Q: The target is an NADPH-dependent oxidoreductase from a Planctomycetota bacterium.

Target sequence: MLVVISGTNRPQSNSSRVARLCQRRLEALGQEVEVLDLVDLPVELYRPESYAEKPASFAAWQGAIDRCAGVLTVVPEYNGSFPGALKYFVDMLAFPTSLVGMPCSFVGLSAGTWGALRAVEQLQGVYQYRQALVYPMRTFVPKVYEELSADDELQTEFVSKLLDEQLRGFCEFVQRNPRTKPGEDAGS

Starting minibinder: GFFDDDDFDDLDLDDDEAREILIMVLQFFGNRMSYIDRRDFERKYDKAFDLLDDLKDDDDDDEKWEELDELIKELFDIYEDNGLFDDFVEKFR

Here is the predicted structure of the unmutated complex.
């Protein structure tokens, strides 16, 4: 089972549209996929005391990360970087084990011309600090308002084919790099 | 395959083709970074899109088309590994 994160808490986001596109393509490859859309992140999580005492409503989010075999993160560009809600979500995941050995990959998107290249690089650094295992192929979707069709498909054939290659390669990467999930006996 | 400058003289790009080429160059750069050329790549990429936007409104400006063509050639040359960029593009045609 794979997780796809829609990396903004903004409602009706292009990130959610791209995350669902990735879900459809991964499911066509035979994967079970759970989408975590940060628009649904519990409001209680944002309180100052929530790090020390996680709200019960966050347990399903932690559980999805704990159970999954790999994570694809869909990353929009906000202020030359990734959204603050996405950093906060990662900060609130149980330390240190939540992302240790986690196979991960990224899809960037932007209204501008860069497709979130800088945001993806910065978020990759965050995941690497948490000891995630980064799959190197990424797809960048610039001018996303123009690029997504009414059916939430990529209109530039080259970009669409690149996404297919990324997702197929990511599935193989996950299979070849099984993680030790939190709560499993890694030493024995 | 290194680009020969003559190859670009024969492309006769319209604005949709130039846009698609720049998006291909973005994918290639984003997956095959060069630490030495990063600032130079970013400057040229941004300028190329600025020129393309201008040319959509005034597409007979020969000086701007020439400048855009030169920037596209320079962006291809950033990855001088023979055939690497061509192999990437061929895979996704």
């Amino acid at each position: 089972m794979l997780v796809v994160i829609s990396g903004t808490n903004r409602p009706q986001s292009n990130s959610s549209r791209v995350a669902r596109l990735c879900q459809r393509r991964l499911e066509a490859l035979g994967q079970e996929v759970e989408v975590l859309d940060l628009v649904d992140l519990p409001v209680e999580l944002y309180r100052p005391e929530s790090y020390a005492e996680k709200p019960a409503s966050f347990a399903a989010w932690q559980g999805a990360i704990d159970r999954c075999a790999g994570v694809l993160t869909v990353v929009p560009e906000y202020n030359g970087s990734f959204p603050g809600a996405l950093k906060y979500f990662v900060d609130m995941l149980a330390f240190p084990t939540s992302l240790v050995g986690m196979p991960c990959s990224f899809v960037g998107l932007s209204a501008g011309t860069w497709g979130a290249l800088r945001a993806v690089e910065q978020l990759q650094g965050v995941y690497q600090y948490r000891q995630a295992l980064v799959y190197p192929m990424r797809t960048f979707v610039p001018k996303v308002y123009e690029e997504l069709s009414a059916d939430d498909e990529l209109q530039t054939e080259f970009v669409s084919k690149l996404l297919d290659e990324q997702l197929r390669g990511f599935c193989e990467f996950v299979q070849r790099n099984p993680r030790t999930k939190p709560g499993e006996d890694a030493g024995s | 395959g290194f680009f020969d400058d003559d190859d670009f003289d024969d492309l006769d790009l319209d604005d949709d083709e130039a846009r698609e080429i720049l998006i291909m160059v973005l994918q290639f750069f984003g997956n095959r970074m060069s630490y030495i050329d990063r600032r130079d790549f970013e400057r040229k990429y941004d300028k190329a899109f600025d020129l393309l936007d201008d040319l959509k409104d005034d597409d007979d400006d020969d000086e701007k088309w020439e400048e855009l063509d030169e920037l596209i050639k320079e962006l291809f040359d950033i990855y001088e590994d023979n055939g690497l960029f061509d192999d990437f593009v061929e895979k996704f045609r």

A: Every structure and binding effect described here is inferred by computation, not measured.

Q: What does Y to D at binder position 35 do? Y35, in the first helix, has no lasting contact with the target.

A: The prediction is essentially unchanged. D35 makes no lasting contact either, and the starting design remains the running best.

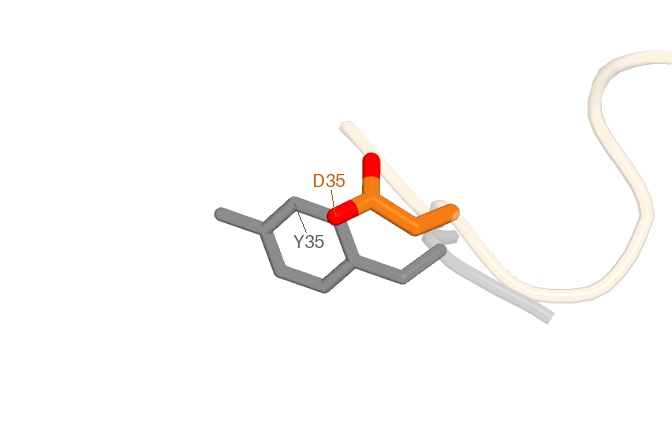
Y to D at position 35, with no target residue near enough to draw; close-ups show the old side chain in gray, the new in orange and target residues in blue. The close-ups each come from a single predicted structure, whose polar contacts are dashed; the text counts only contacts that most of the models share.

Q: And D to P at position 59, a loop residue that does not engage the target?

A: The predicted effect is neutral. Proline restricts the backbone, but it adds no target contact here and is not kept.

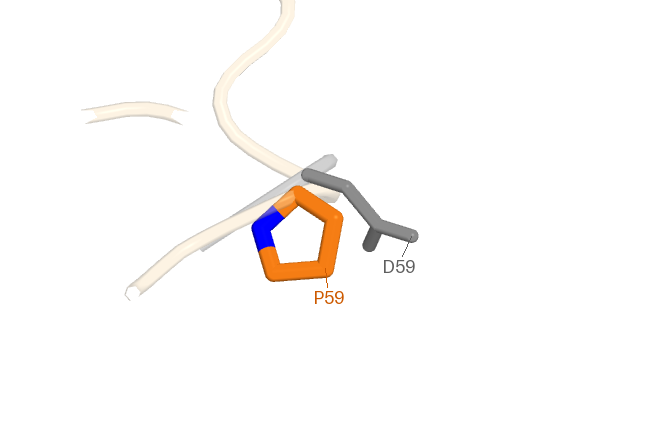
D to P at position 59, with no target residue nearby.

Q: F29, in the first helix, rests against the target's L117. What about F to M at position 29?

A: This variant comes out ahead in the prediction and becomes the running best. M29 lies against the target's W114 instead, while binder L26 takes up L117. Binder K56 gains a salt bridge to E146, F92 reaches M137, and R38 moves away from the like-charged R118, although binder F41 and D46 lose their interactions with W114. Flexible methionine may let the helices settle more comfortably than a rigid ring does.

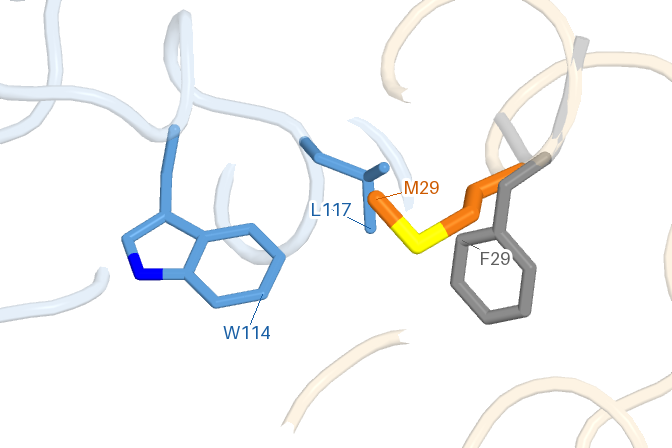
F to M at position 29, with target residues W114 and L117.

Q: E20, in the same helix, only grazes the target's F158. How does E to D at position 20 fare?

A: The calculation has no real preference. The shorter D20 brushes T156, and binder R19 and K56 lose their salt bridges to the target's E146, which suggests those pairs contribute little. E20 stays.

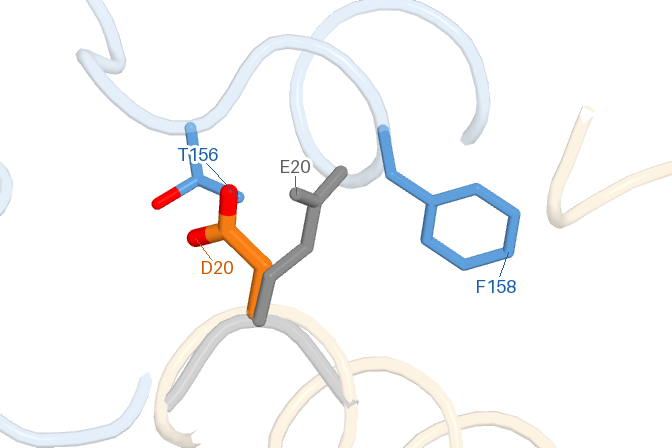
E to D at position 20, with target residues T156 and F158.

Q: What about V to I at position 25, a first-helix site with no steady hold on the target?

A: Predicted binding stays about level. The extra carbon finds no target partner, and V25 is retained.

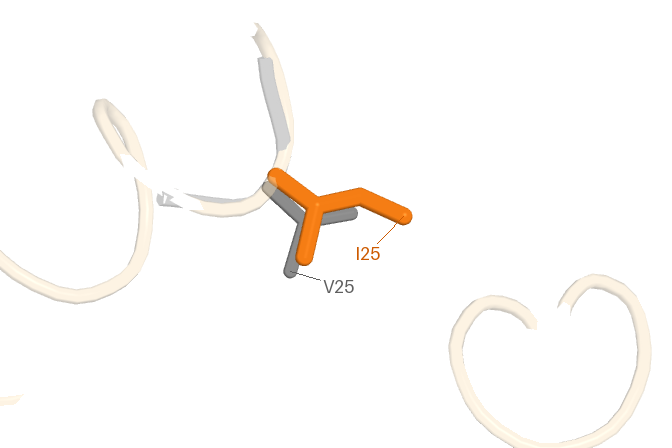
V to I at position 25, with no target residue in range.

Q: Y45, in the second helix, hydrogen bonds to the target's T113 backbone and lies against T113 and W114. What follows from Y to S at position 45?

A: It is predicted to impair binding severely, and is dropped. The complex cannot be modelled reliably, so the new contacts are unknown. Serine keeps a hydroxyl but presumably cannot reach as far, and it has no ring to cover that target loop.

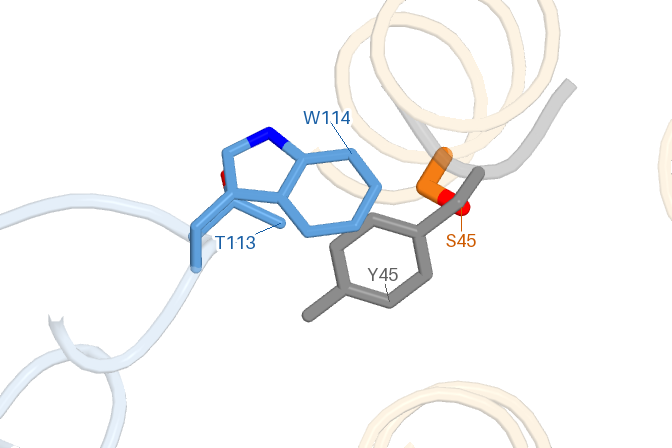
Y to S at position 45, with target residues T113 and W114.

Q: G30, in the first helix, hydrogen bonds through its backbone to the target's R138. What about G to A at position 30?

A: The substitution is disfavored by the calculation, so glycine stays. No dependable binding arrangement emerges. Alanine usually suits helices, but its methyl group may crowd a spot where the backbone approaches the target closely.

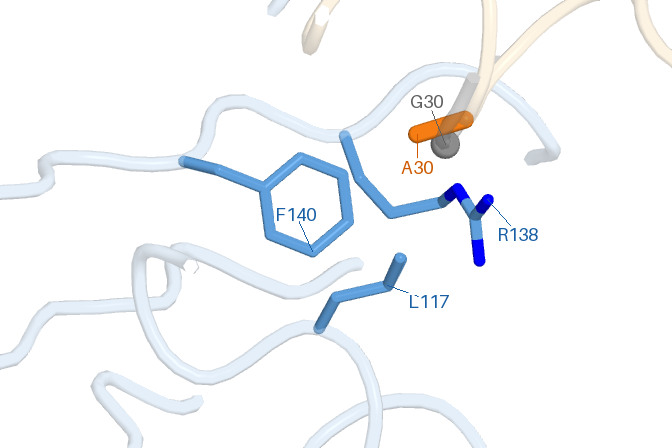
G to A at position 30, with target residues L117, R138 and F140.

Q: The binder's terminal R93 just skims the target's K161. What does R to K at position 93 do?

A: It makes little difference to the prediction. K93 keeps the positive charge, holds no steady contact and is not adopted.

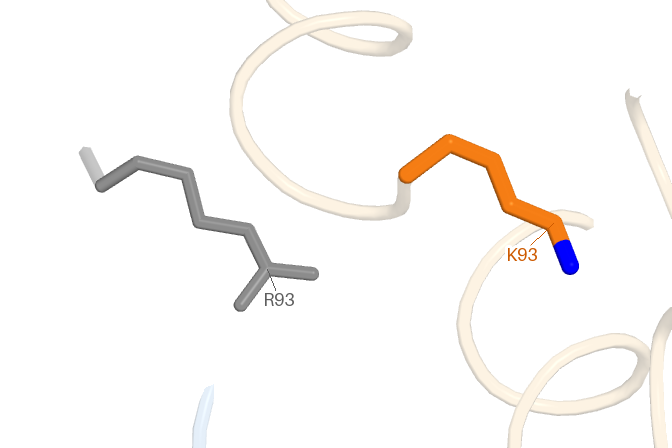
R to K at position 93, with the old binder overlaid on the new pose and no target residue close enough to draw.

Q: Y79, in the third helix, has no stable contact with the target. What about Y to I at position 79?

A: That is predicted to boost binding greatly, giving a new running best. I79 has no stable target contact either, but the first helix's contacts shift. Binder E20 and I23 now press on the target's F158, and N31 gains a hydrogen bond to R138. Meanwhile R19 loses its salt bridge to E146, L26 leaves L117, and Q27 leaves F158. Isoleucine may alter packing within the binder and so reposition that helix, though this is only an inference.

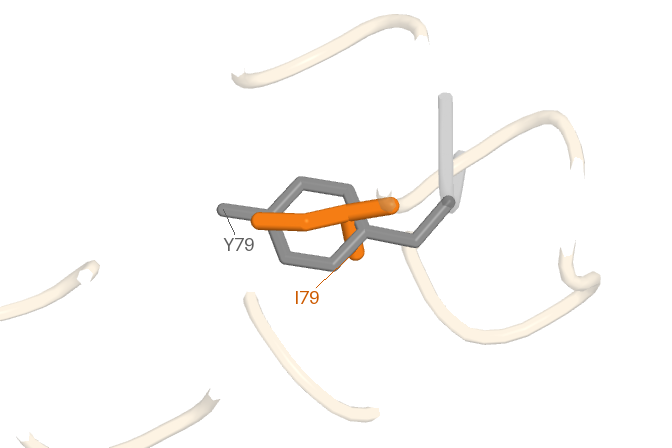
Y to I at position 79, with no target residue nearby.

Q: F49, in the second helix, sits against the target's T113 and K143. How does F to W at position 49 compare?

A: The predicted effect is positive, and W49 joins the running best. It has the same partners, so the larger ring probably covers the threonine and the lysine's hydrocarbon stem more fully.

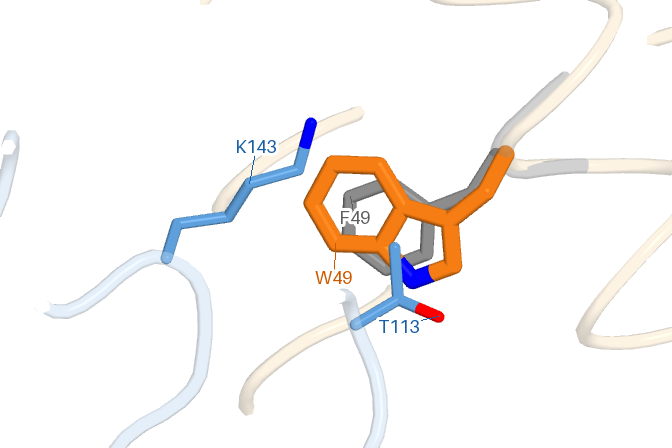
F to W at position 49, with target residues T113 and K143.

Q: Q27, in the first helix, hydrogen bonds to the target's F140 backbone and nestles against F140 and L162. What about Q to N at position 27?

A: The two are about even in the prediction. N27 keeps those interactions, so the shorter amide apparently still reaches the edge of the target strand. Q27 stays in the running best.

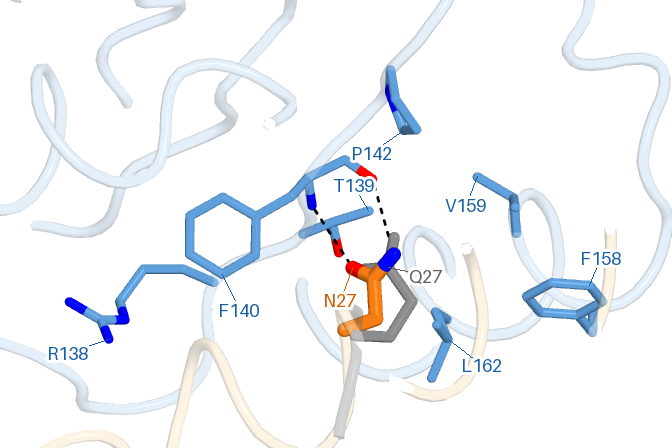
Q to N at position 27, with the target's R138 to F140, P142, F158, V159 and L162.

Q: What does Y to D at position 35 do in the current running best, where Y35 still does not engage the target?

A: Here it comes out behind in the prediction and is discarded. D35 makes no lasting contact, so the interface offers no explanation. A substitution that is neutral in one sequence need not be neutral in another.

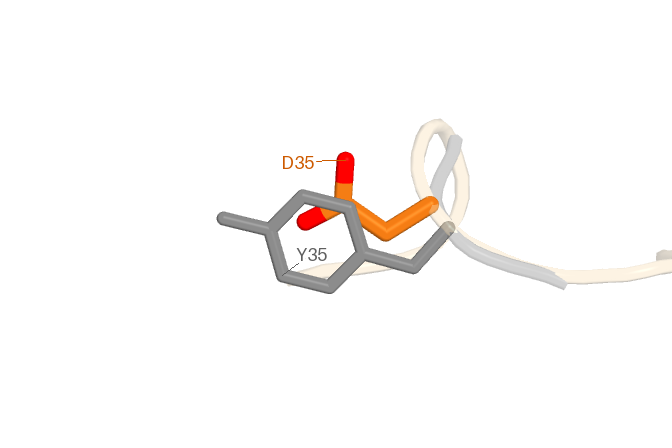
Y to D at position 35, with no target residue in range.

Q: One variant combines L to P at position 11, E to D at 20, Q to N at 27 and K to Q at 73. L11, in a loop, and K73, in the third helix, have no steady target partners. E20 leans on the target's F158, and Q27 holds F140 and L162. What happens?

A: The set is predicted to improve binding, and all four carry forward. D20 and N27 preserve their predecessors' contacts, P11 and Q73 add none, and binder R19 gains a hydrogen bond to the target's T156. No single substitution can take the credit: N27 alone is neutral, as is D20 in an earlier design.

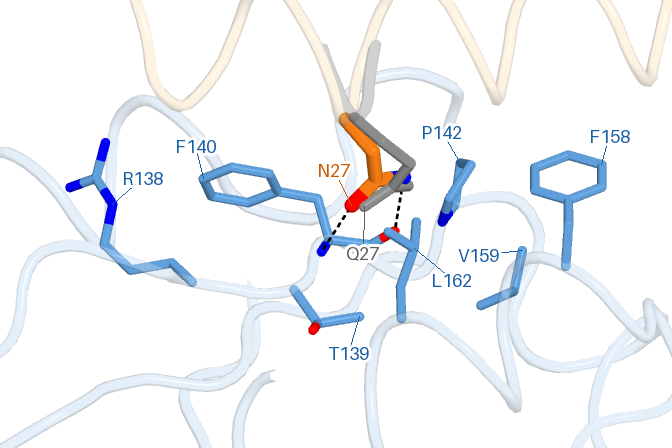
Q to N at position 27, with the target's R138 to F140, P142, F158, V159 and L162.

Q: Another combines L to V at position 26, G to A at 30, E to D at 42 and D to A at 46. L26 fits against the target's W114, F140 and P142, and G30 bonds to R138. In the second helix, E42 and D46 both lie against W114, with E42 forming a salt bridge to R118 and D46 a hydrogen bond to W114. How does it fare?

A: It is predicted to diminish binding sharply, and none of it is kept. V26 only grazes W114, L117 and P142, while A46 loses the hydrogen bond and scarcely reaches W114. D42 keeps the old contacts, and A30 retains its backbone bond while meeting F140. Binder R19 regains E146, but M33 loses L117 and F41 loses W114. Thinner packing around W114 is a plausible cause, though A30 is already disfavored alone and the blame cannot be apportioned.

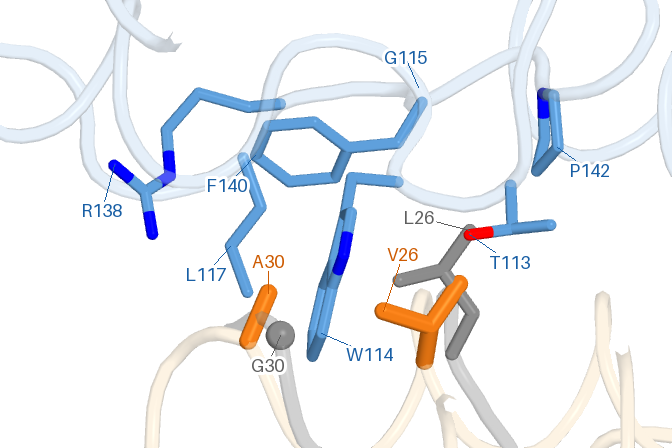
L to V at position 26 and G to A at position 30, with the target's T113 to G115, L117, R138, F140 and P142.

Q: And D to I at position 57, a second-helix residue without a steady target contact?

A: The predicted effect is negligible. The hydrophobic side chain finds no target partner, so D57 stays.

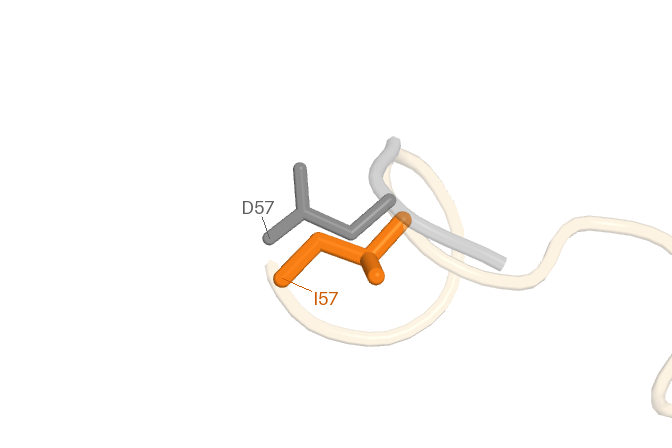
D to I at position 57, with no target residue nearby.

Q: Which design is best overall?

A: The one carrying P11, D20, N27, M29, W49, Q73 and I79. It comes out far ahead of the start in the prediction, with a confidently modelled interface.

Final sequence: GFFDDDDFDDPDLDDDEARDILIMVLNFMGNRMSYIDRRDFERKYDKAWDLLDDLKDDDDDDEKWEELDELIQELFDIIEDNGLFDDFVEKFR

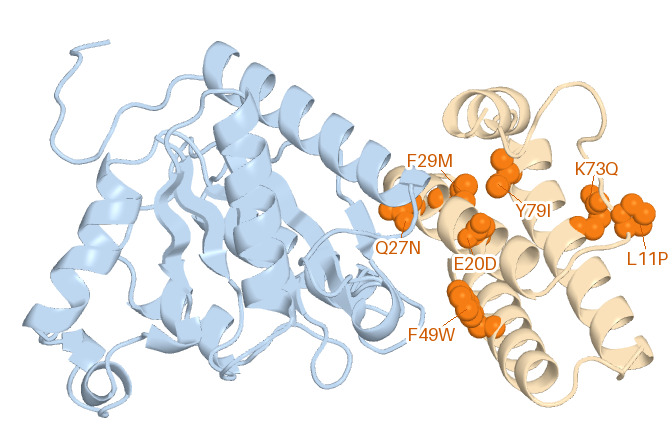
The final complex, with the target in pale blue, the binder in pale orange and side chains that differ from the start as orange spheres.

Q: What does this target want from a binder?

A: The predictions favor large side chains around the target's T113 and W114: tyrosine at binder position 45 and tryptophan at 49, supported by L26, F41 and D46. Along the target's R138 to F140, they favor glycine at 30 and hydrogen-bonding amides at 27 and 31, with either glutamine or asparagine serving at 27.

Hydrophobic binder residues I23, M24 and F92 cover the target's F158. Binder R19, R38, E42, D53 and K91 pair with the target's E147, E121, R118, K143 and E165, respectively, though these salt bridges are not tested individually. Methionine at 29 and isoleucine at 79 are also favored, despite having no steady target contact in the final model.

The calculations argue against serine at 45, alanine at 30 and, in the improved design, aspartate at 35, and they caution against trimming several side chains around W114 at once.